Biochemist: The target is an SRPBCC domain-containing protein from Roseobacter, and the binder is a 65-residue minibinder.
Target sequence: MIDLLTSPAGKNPVVISAVFPASSERLFDAWTQADDLRRWFGNDPSDLSAIELDLKVGGLWRFHMRTTSNKSECLEGHYIEIRRPRRLRFSWTHVVVTHDDVVKHTPPSQVDVQFEPMGAATRLTLEHKEISTRSGRLGVGTGWHNSLKALSHLLGETV
Starting binder: SEKELKKAFEKAFEEAEKNGDYDFDPEKIKEEAPGFKVSFFDFFFYFLLFGDDDDDDAFFISDRR

The two are predicted to dock like this:
Amino acid sequence: MIDLLTSPAGKNPVVISAVFPASSERLFDAWTQADDLRRWFGNDPSDLSAIELDLKVGGLWRFHMRTTSNKSECLEGHYIEIRRPRRLRFSWTHVVVTHDDVVKHTPPSQVDVQFEPMGAATRLTLEHKEISTRSGRLGVGTGWHNSLKALSHLLGETV
Amino acid sequence: SEKELKKAFEKAFEEAEKNGDYDFDPEKIKEEAPGFKVSFFDFFFYFLLFGDDDDDDAFFISDRR
């Protein structure tokens, strides 16, 4: 089980890092292939109904959540930088559409993921910046923390 | 109730700040709000889940009355 190192909870930006027992190429691919993302992003794959990825700079990505409580939710954004296998940067927006067709969304934020090879292992550093609210940073930090633990389990099973 | 779920998430966030990291046991949500099916994605969406009470700080509510 990996140890996650984080910036202080609630601080801006949100920073999480860990050393994974996988190459930077494998980690990068786990972040950019829908079949992998379905297995590790979030703690319950049944919560995702669809994943859309257009893996090019300016390309759109969208994760469609399985919804309850009379609303639909997605995470979406576009790729800002794609430098396989060392860096992936993308924008990030939470979108909720309620039953009465009211659309709420966050301001865009940015995620910067860096993969630093360390022999057969890789240090992943995730920075999620431009989240203006404390509650948003706490929620995002908790979500990433749990998702990255799931990624560790995925990679440990295949090794 | 929804109020119980909001309270459970607020306790989780307080615990994260107290501990100085984001390591939170999700089973605590079930204890505080039984009957709710909660995934870790709900932490990503907390702001939008509970920002419509008296708190109108979702910046881009387009075409909202």
The structures and binding effects here are all computed, and only experiments could confirm them. Take Phe13Thr first. Phe13, in the binder's first helix, lies against the target's Leu138 and Gly139. What does threonine do?

Structural biologist: This mutant scores below the template, so the starting design stays. The model finds no reliable docking for it, which leaves no new contacts to read. Threonine is smaller and more polar than phenylalanine, so it probably covers Leu138 less well.

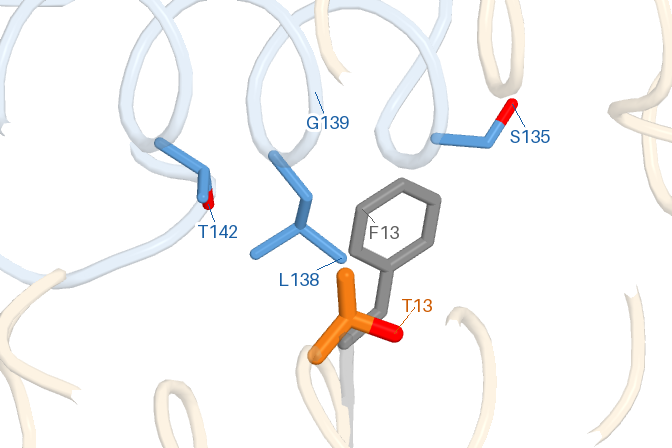
Phe13Thr, with the old side chain in gray, the new one in orange and target residues Ser135, Leu138, Gly139 and Thr142 in blue. Only one of the repeated predictions is pictured each time, with dashes for its possible hydrogen bonds; the description keeps to bonds found in a majority of the models.

Biochemist: Next, Phe40Ala, Ile61Tyr and Arg64Ala together. Phe40, in the third helix, covers target Asn43 and Asn146, and its backbone hydrogen-bonds to Asn43. Ile61, in a strand, grazes Val103 and Lys104; Arg64, near the C-terminus, has no lasting contact.

Structural biologist: It scores level with the template, which is kept. Ala40 only brushes Gly42, Asn43, Gly143 and Asn146, while Tyr61 rests on Lys104 and Ala64 on Asp101. Perhaps the new contacts offset the thinner one at position 40, but the three changes can't be separated.

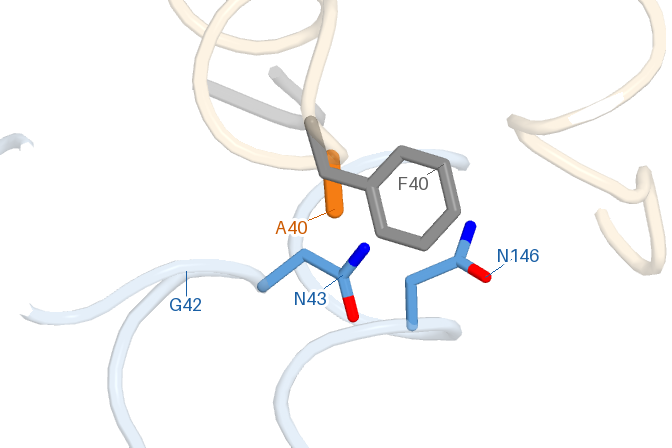
Phe40Ala beside target residues Gly42, Asn43 and Asn146.

Biochemist: What about Asp23His, Phe44Met and Leu48His? Loop residue Asp23 pairs with the target's Lys149 and touches His145. Phe44, in helix 3, sits among Phe41, Trp92, Val140, Gly143 and Trp144. Leu48, in the following loop, covers His94, Val95, Val96, Lys104 and Thr106.

Structural biologist: The trio is expected to hurt binding, and the template holds. No dependable pose emerges. One plausible factor is polar histidine replacing greasy leucine at 48, though any of the three could be responsible.

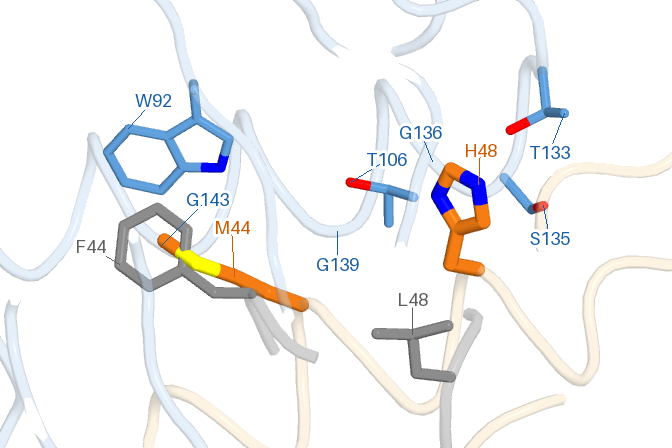
Phe44Met and Leu48His, with target residues including Trp92, Thr106, Thr133 and Gly143.

Biochemist: Now position 40 again, as Phe40Val, paired with Asp25Thr. Asp25 is a loop residue with no steady target contact.

Structural biologist: This pair scores above the template and replaces it. Val40 nestles against Gly42, Asn43, Gly143 and Asn146, and Thr25 lightly meets Asn146. A compact, greasy side chain may suit this glycine-containing patch, but the gain belongs to the pair.

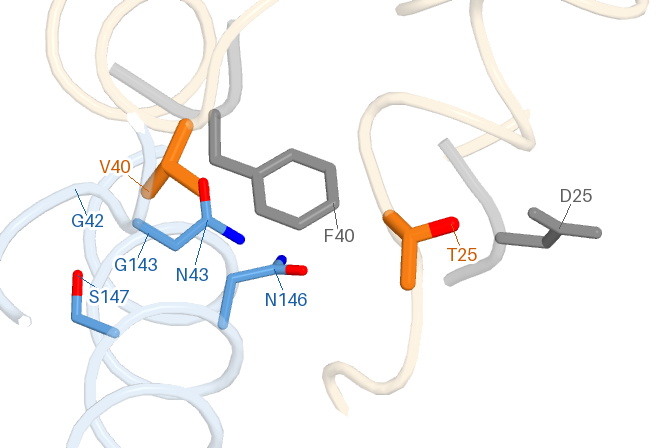
Phe40Val and Asp25Thr near target residues Gly42, Asn43, Gly143, Asn146 and Ser147.

Biochemist: On that new template, try Gly20Ala, Tyr46Phe and Phe59Val. Gly20's backbone bonds to the backbone of target Ala9, loop residue Tyr46 rests on Ser135, and strand residue Phe59 covers Lys104.

Structural biologist: The mutant falls below the template, which stays. Ala20 now leans on Pro8, Phe46 loses its steady contact, and Val59 only skims Lys104 and His105. Valine's smaller surface may cover less of the target, but the blame can't be divided.

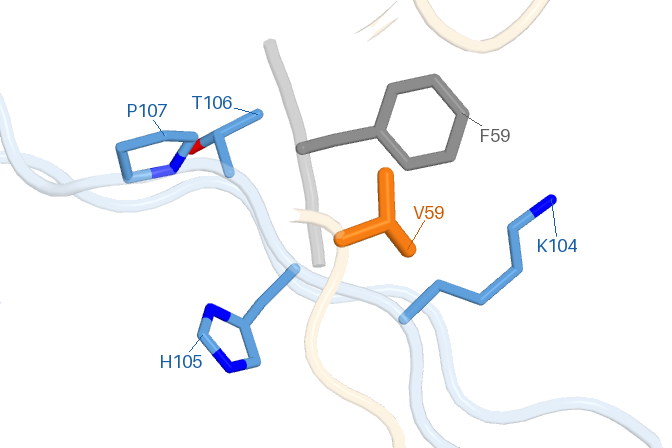
Phe59Val beside target residues Lys104, His105, Thr106 and Pro107.

Biochemist: And Phe24Tyr, Phe60Tyr and Arg64Glu? Phe24, in a loop, bonds to Asn146 through its backbone. Phe60, in a strand, lies on His105 and Pro107 and shares a backbone pairing with His105. Arg64 meets Asp101.

Structural biologist: There is no real change in score, so the template remains. Tyr24 and Tyr60 keep their predecessors' contacts, while Glu64 just grazes Asp101 and Val103. Tyrosine is close to phenylalanine in size and is also aromatic, which probably explains why those contacts survive.

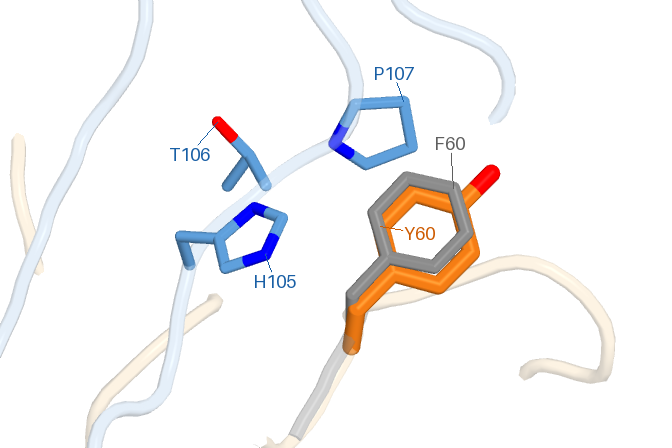
Phe60Tyr with target residues His105, Thr106 and Pro107.

Biochemist: Suppose Phe24 becomes isoleucine instead, as Phe24Ile alone?

Structural biologist: That single mutation is expected to help, and it joins the template. The backbone bond to Asn146 persists, and Ile24 also rests on the target's Thr142. The added side-chain contact is a likely reason, and here no other mutation shares the credit.

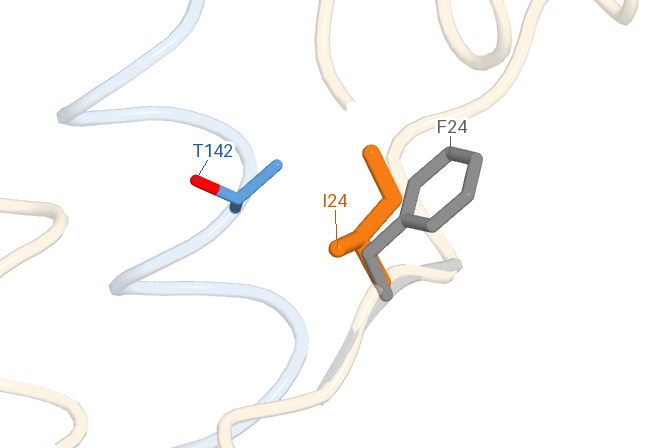
Phe24Ile beside target residue Thr142.

Biochemist: Then Glu17Val, Asp23Tyr and Asp63Leu. Glu17, in helix 1, forms a salt bridge with target Arg134 and touches Leu138. Asp23 still pairs with Lys149, and Asp63 skims Asp101 and Val103.

Structural biologist: This one scores far below the template, which is unchanged. The model cannot place the mutant reliably. Two acidic partners for basic target residues disappear at once, which may contribute, but the contacts cannot apportion the loss.

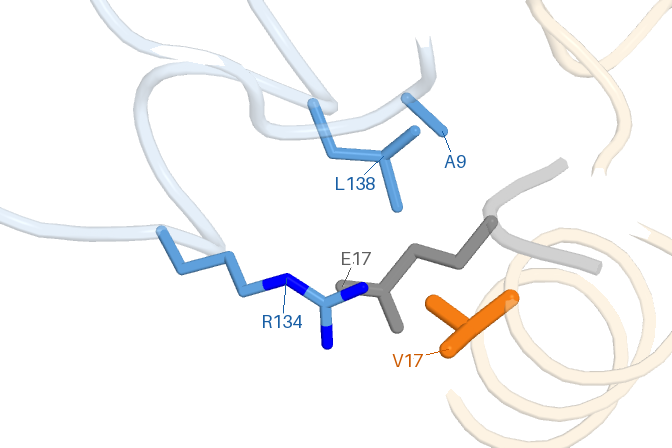
Glu17Val near target residues Ala9, Arg134 and Leu138.

Biochemist: What of Phe45Ile, Phe47Leu and Gly51Ala? Phe45, in helix 3, covers Met65, Glu73, Cys74, Leu75, His94 and Val96. Phe47, in the next loop, meets Thr106, Thr133 and Gly136; Gly51 has no steady contact.

Structural biologist: The combination scores above the template and is carried forward. Oddly, contacts shrink: Ile45 keeps Met65 and His94, Leu47 lightly meets Thr106, Thr133, Ser135 and Gly136, and Ala51 skims Lys104. The contacts don't explain the gain.

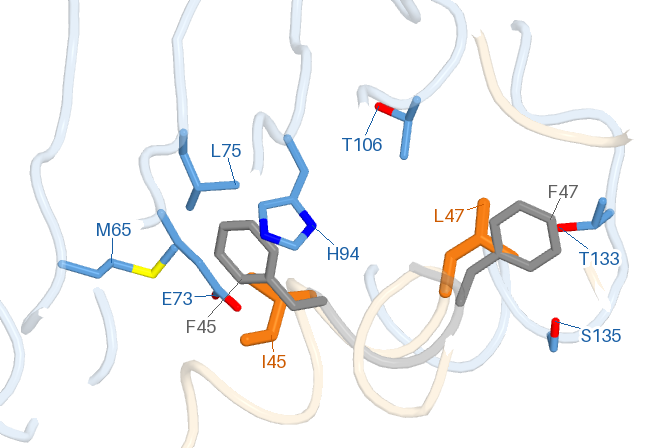
Phe45Ile and Phe47Leu, with target residues including Met65, Leu75, His94, Thr106 and Thr133.

Biochemist: Does trimming position 47 further, with Leu47Val, matter? Leucine has only light contacts there.

Structural biologist: The score hardly moves, and the template keeps leucine. Val47 grazes the same four target residues. Both side chains are greasy and modest in size, so similar behavior is unsurprising.

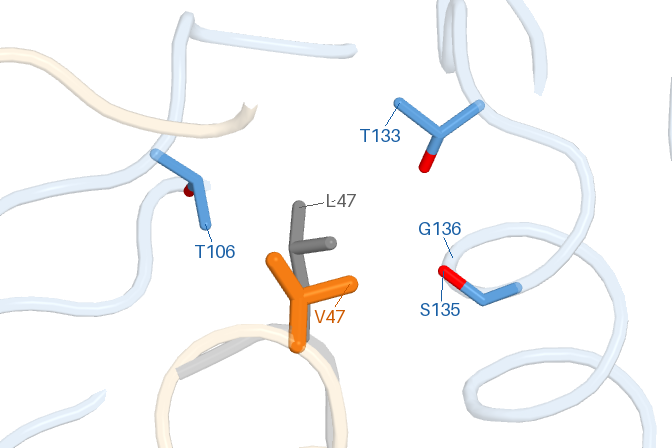
Leu47Val beside target residues Thr106, Thr133, Ser135 and Gly136.

Biochemist: Consider Phe41Leu, Ala51Gln and Ile61Leu. Phe41, in helix 3, covers the target's own Phe41 plus Gly42, Asp47, Leu48, Met65 and Leu75. Ala51 skims Lys104, and Ile61 brushes Val102, Val103 and Lys104.

Structural biologist: This trio is expected to help and becomes the template. Leu41 retains every one of those contacts except Leu75, Gln51 touches nothing steadily, and Leu61 skims Val103 and His105. Leucine is evidently large enough to hold most of the patch, but what drives the gain is unresolved.

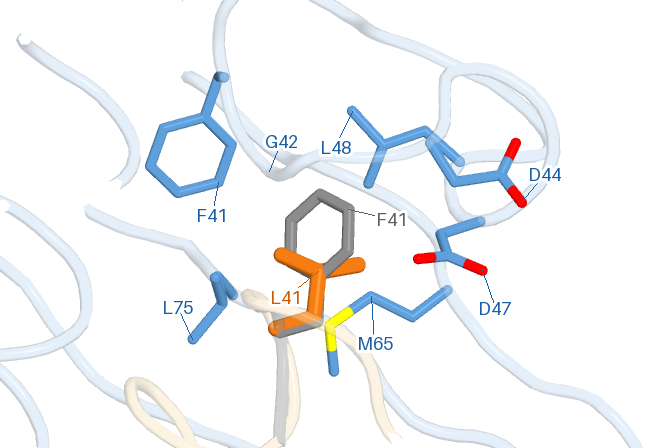
Phe41Leu with target residues including Phe41, Asp47, Leu48, Met65 and Leu75.

Biochemist: Could a polar group do more at position 40? The mutant is Val40His with Asp55Tyr. Val40 lies on Gly42, Asn43, Gly143 and Asn146; Asp55, in a loop, has no steady contact.

Structural biologist: It scores below the template, so valine stays. His40 actually gains hydrogen bonds, to Ser147 and to the backbone of Phe41, Gly42 and Asn43, while Tyr55 brushes Lys104. More polar contacts do not bring a better prediction here, and the contact list doesn't say why.

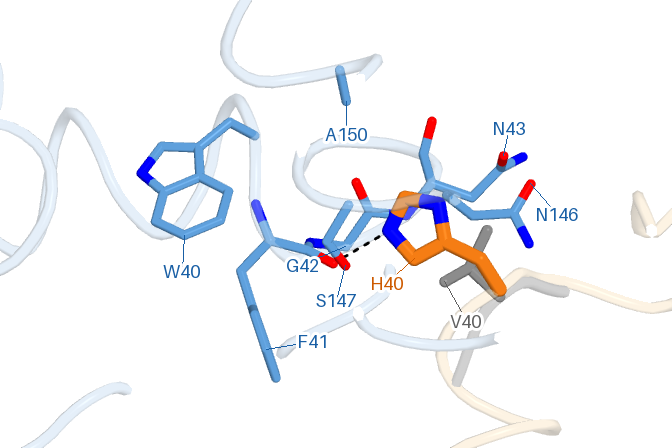
Val40His near target residues including Phe41, Gly42, Asn43, Asn146 and Ser147.

Biochemist: Next, Tyr22Glu, Phe44Ile and Gln51Phe. Loop residue Tyr22 touches Thr6, Ala9, Val14, Leu138, Gly141, Thr142 and His145, and its side chain bonds to the backbone of Gly10. Phe44 still sits among the target's aromatics and now reaches Ser147. Gln51 is free.

Structural biologist: The mutant drops far below the template, which stands. No trustworthy pose results. Swapping an aromatic ring for a charged chain at 22 plausibly costs greasy contact, though Phe44Ile and Gln51Phe may matter too.

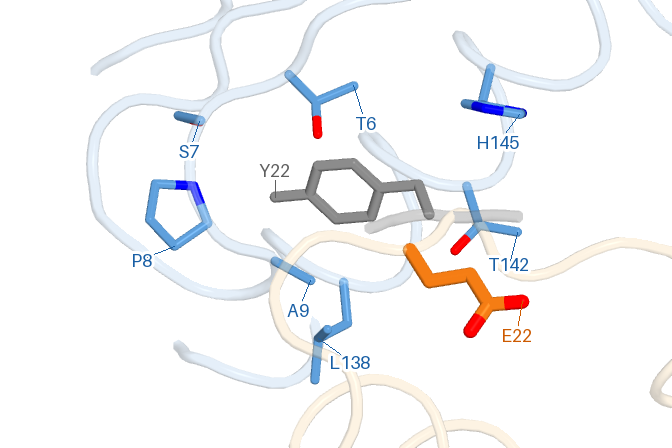
Tyr22Glu, laid onto the earlier design's pose, with target residues including Thr6, Ala9, Leu138, Thr142 and His145.

Biochemist: And Phe13Asn, Phe59Ser and Phe60Leu? Phe13 covers Leu138 and Gly139, Phe59 skims Lys104 and His105, and Phe60 now rests on Val102.

Structural biologist: Expect this to hurt badly; the template is retained. Asn13 holds only Leu138, Ser59 grazes Pro107, and Leu60 skims His105. Three aromatic side chains give way to smaller ones, probably reducing greasy coverage, but their shares are unknown.

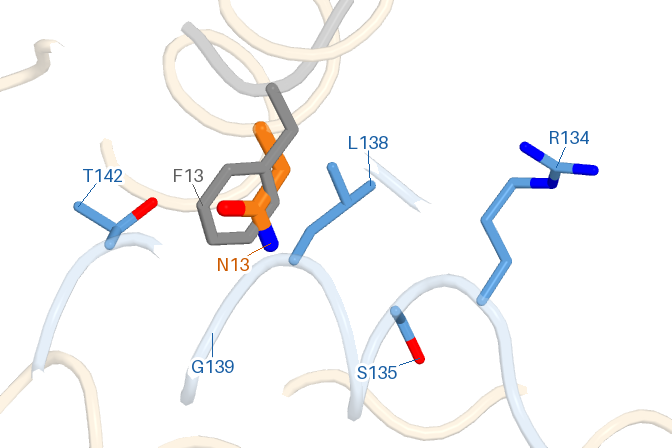
Phe13Asn with target residues Arg134, Ser135, Leu138, Gly139 and Thr142.

Biochemist: Try Leu41Ile, Tyr46Asp and Leu48Val. Leu41 covers Phe41, Gly42, Asp47, Leu48 and Met65; Tyr46 rests on Ser135; Leu48 meets His94, His105 and Thr106.

Structural biologist: The result is below the template, which holds. Ile41 keeps all its predecessor's contacts. Asp46 hydrogen-bonds to Thr133 and Ser135, and Val48 moves to Thr133. The whole pose shifts, so no single contact accounts for the drop.

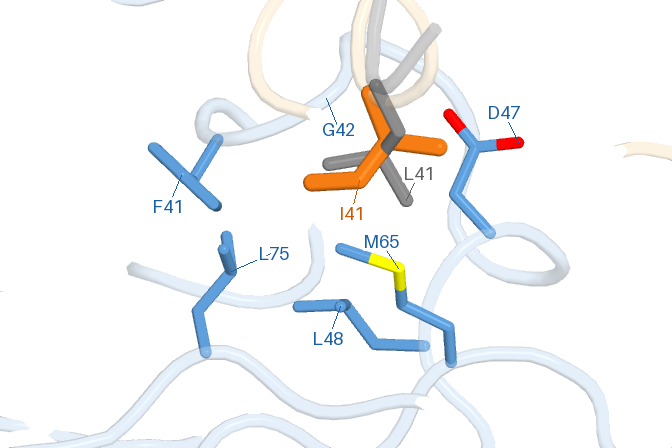
Leu41Ile beside target residues Phe41, Gly42, Asp47, Leu48, Met65 and Leu75.

Biochemist: What if the bulk returns, with Leu41Phe, Ile45Phe and Leu61Ile? Ile45 touches Met65 and His94, and Leu61 only skims Val103 and His105.

Structural biologist: The mutant scores below the template, so the smaller residues remain. Phe41 regains Leu75, Phe45 regains Glu73, Cys74, Leu75 and Val96, and Ile61 brushes Val102, Val103 and Lys104. More contact comes with a poorer score, so contact alone is no guide here.

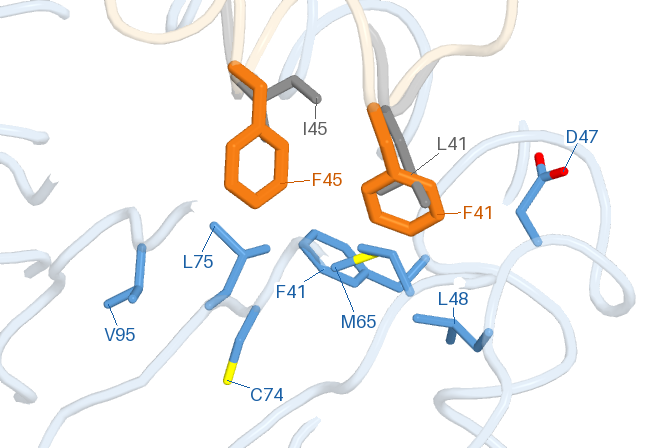
Leu41Phe and Ile45Phe with target residues including Phe41, Leu48, Met65, Cys74 and Leu75.

Biochemist: Now Glu14Gln, Asp21Glu and Phe59Lys. Glu14, in helix 1, skims Arg134; Asp21, in a loop, skims Thr6 and Ala9; Phe59 skims Lys104 and His105.

Structural biologist: It comes out even with the template, which is not replaced. Gln14 and Lys59 have no steady contact, and Glu21 matches Asp21. Asp23 also loses its salt bridge to Lys149. These sites touch the target lightly, which may be why the changes cost little.

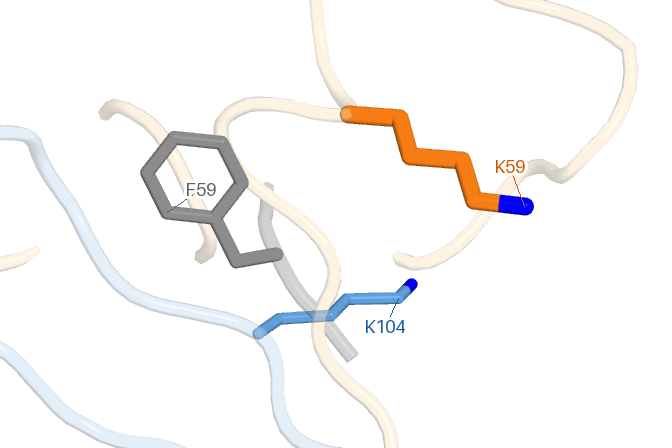
Phe59Lys near target residue Lys104, with the old binder laid onto the new pose.

Biochemist: So which design is best overall?

Structural biologist: The one from the Phe41Leu, Ala51Gln and Ile61Leu trial, which also carries Asp25Thr, Phe40Val, Phe24Ile, Phe45Ile and Phe47Leu. It scores far above the starting design.
Best design: SEKELKKAFEKAFEEAEKNGDYDITPEKIKEEAPGFKVSVLDFFIYLLLFQDDDDDDAFFLSDRR

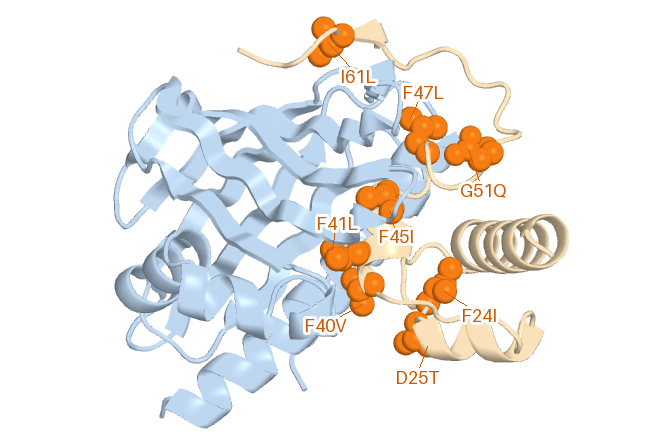
The whole final complex, with the target in pale blue, the binder in pale orange and side chains that differ from the start as orange spheres.

Biochemist: What does this target want from a binder, then?

Structural biologist: The predictions favor a greasy core with well-chosen sizes. Phe13 should stay aromatic against Leu138: threonine alone hurts, and asparagine appears in a far worse trio. Position 24 prefers isoleucine, the other mutation tested alone that shifts the score. Tyr22 and Phe44 look important, but their replacements were tested only in groups.

In helix 3, compact greasy residues at 40, 41 and 45 belong to the better combinations, and restoring phenylalanine at 41 and 45 together with Leu61Ile scores worse. Position 47 accepts leucine or valine. Leucine at 48 is the safer choice, since histidine and valine both appear in poorer groups.

For charge, Glu17 facing Arg134 seems worth keeping, whereas the Asp23–Lys149 pair can vanish without a clear penalty. Avoid polar or charged replacements in the greasy core, and don't assume that extra bulk or extra hydrogen bonds will improve predicted binding.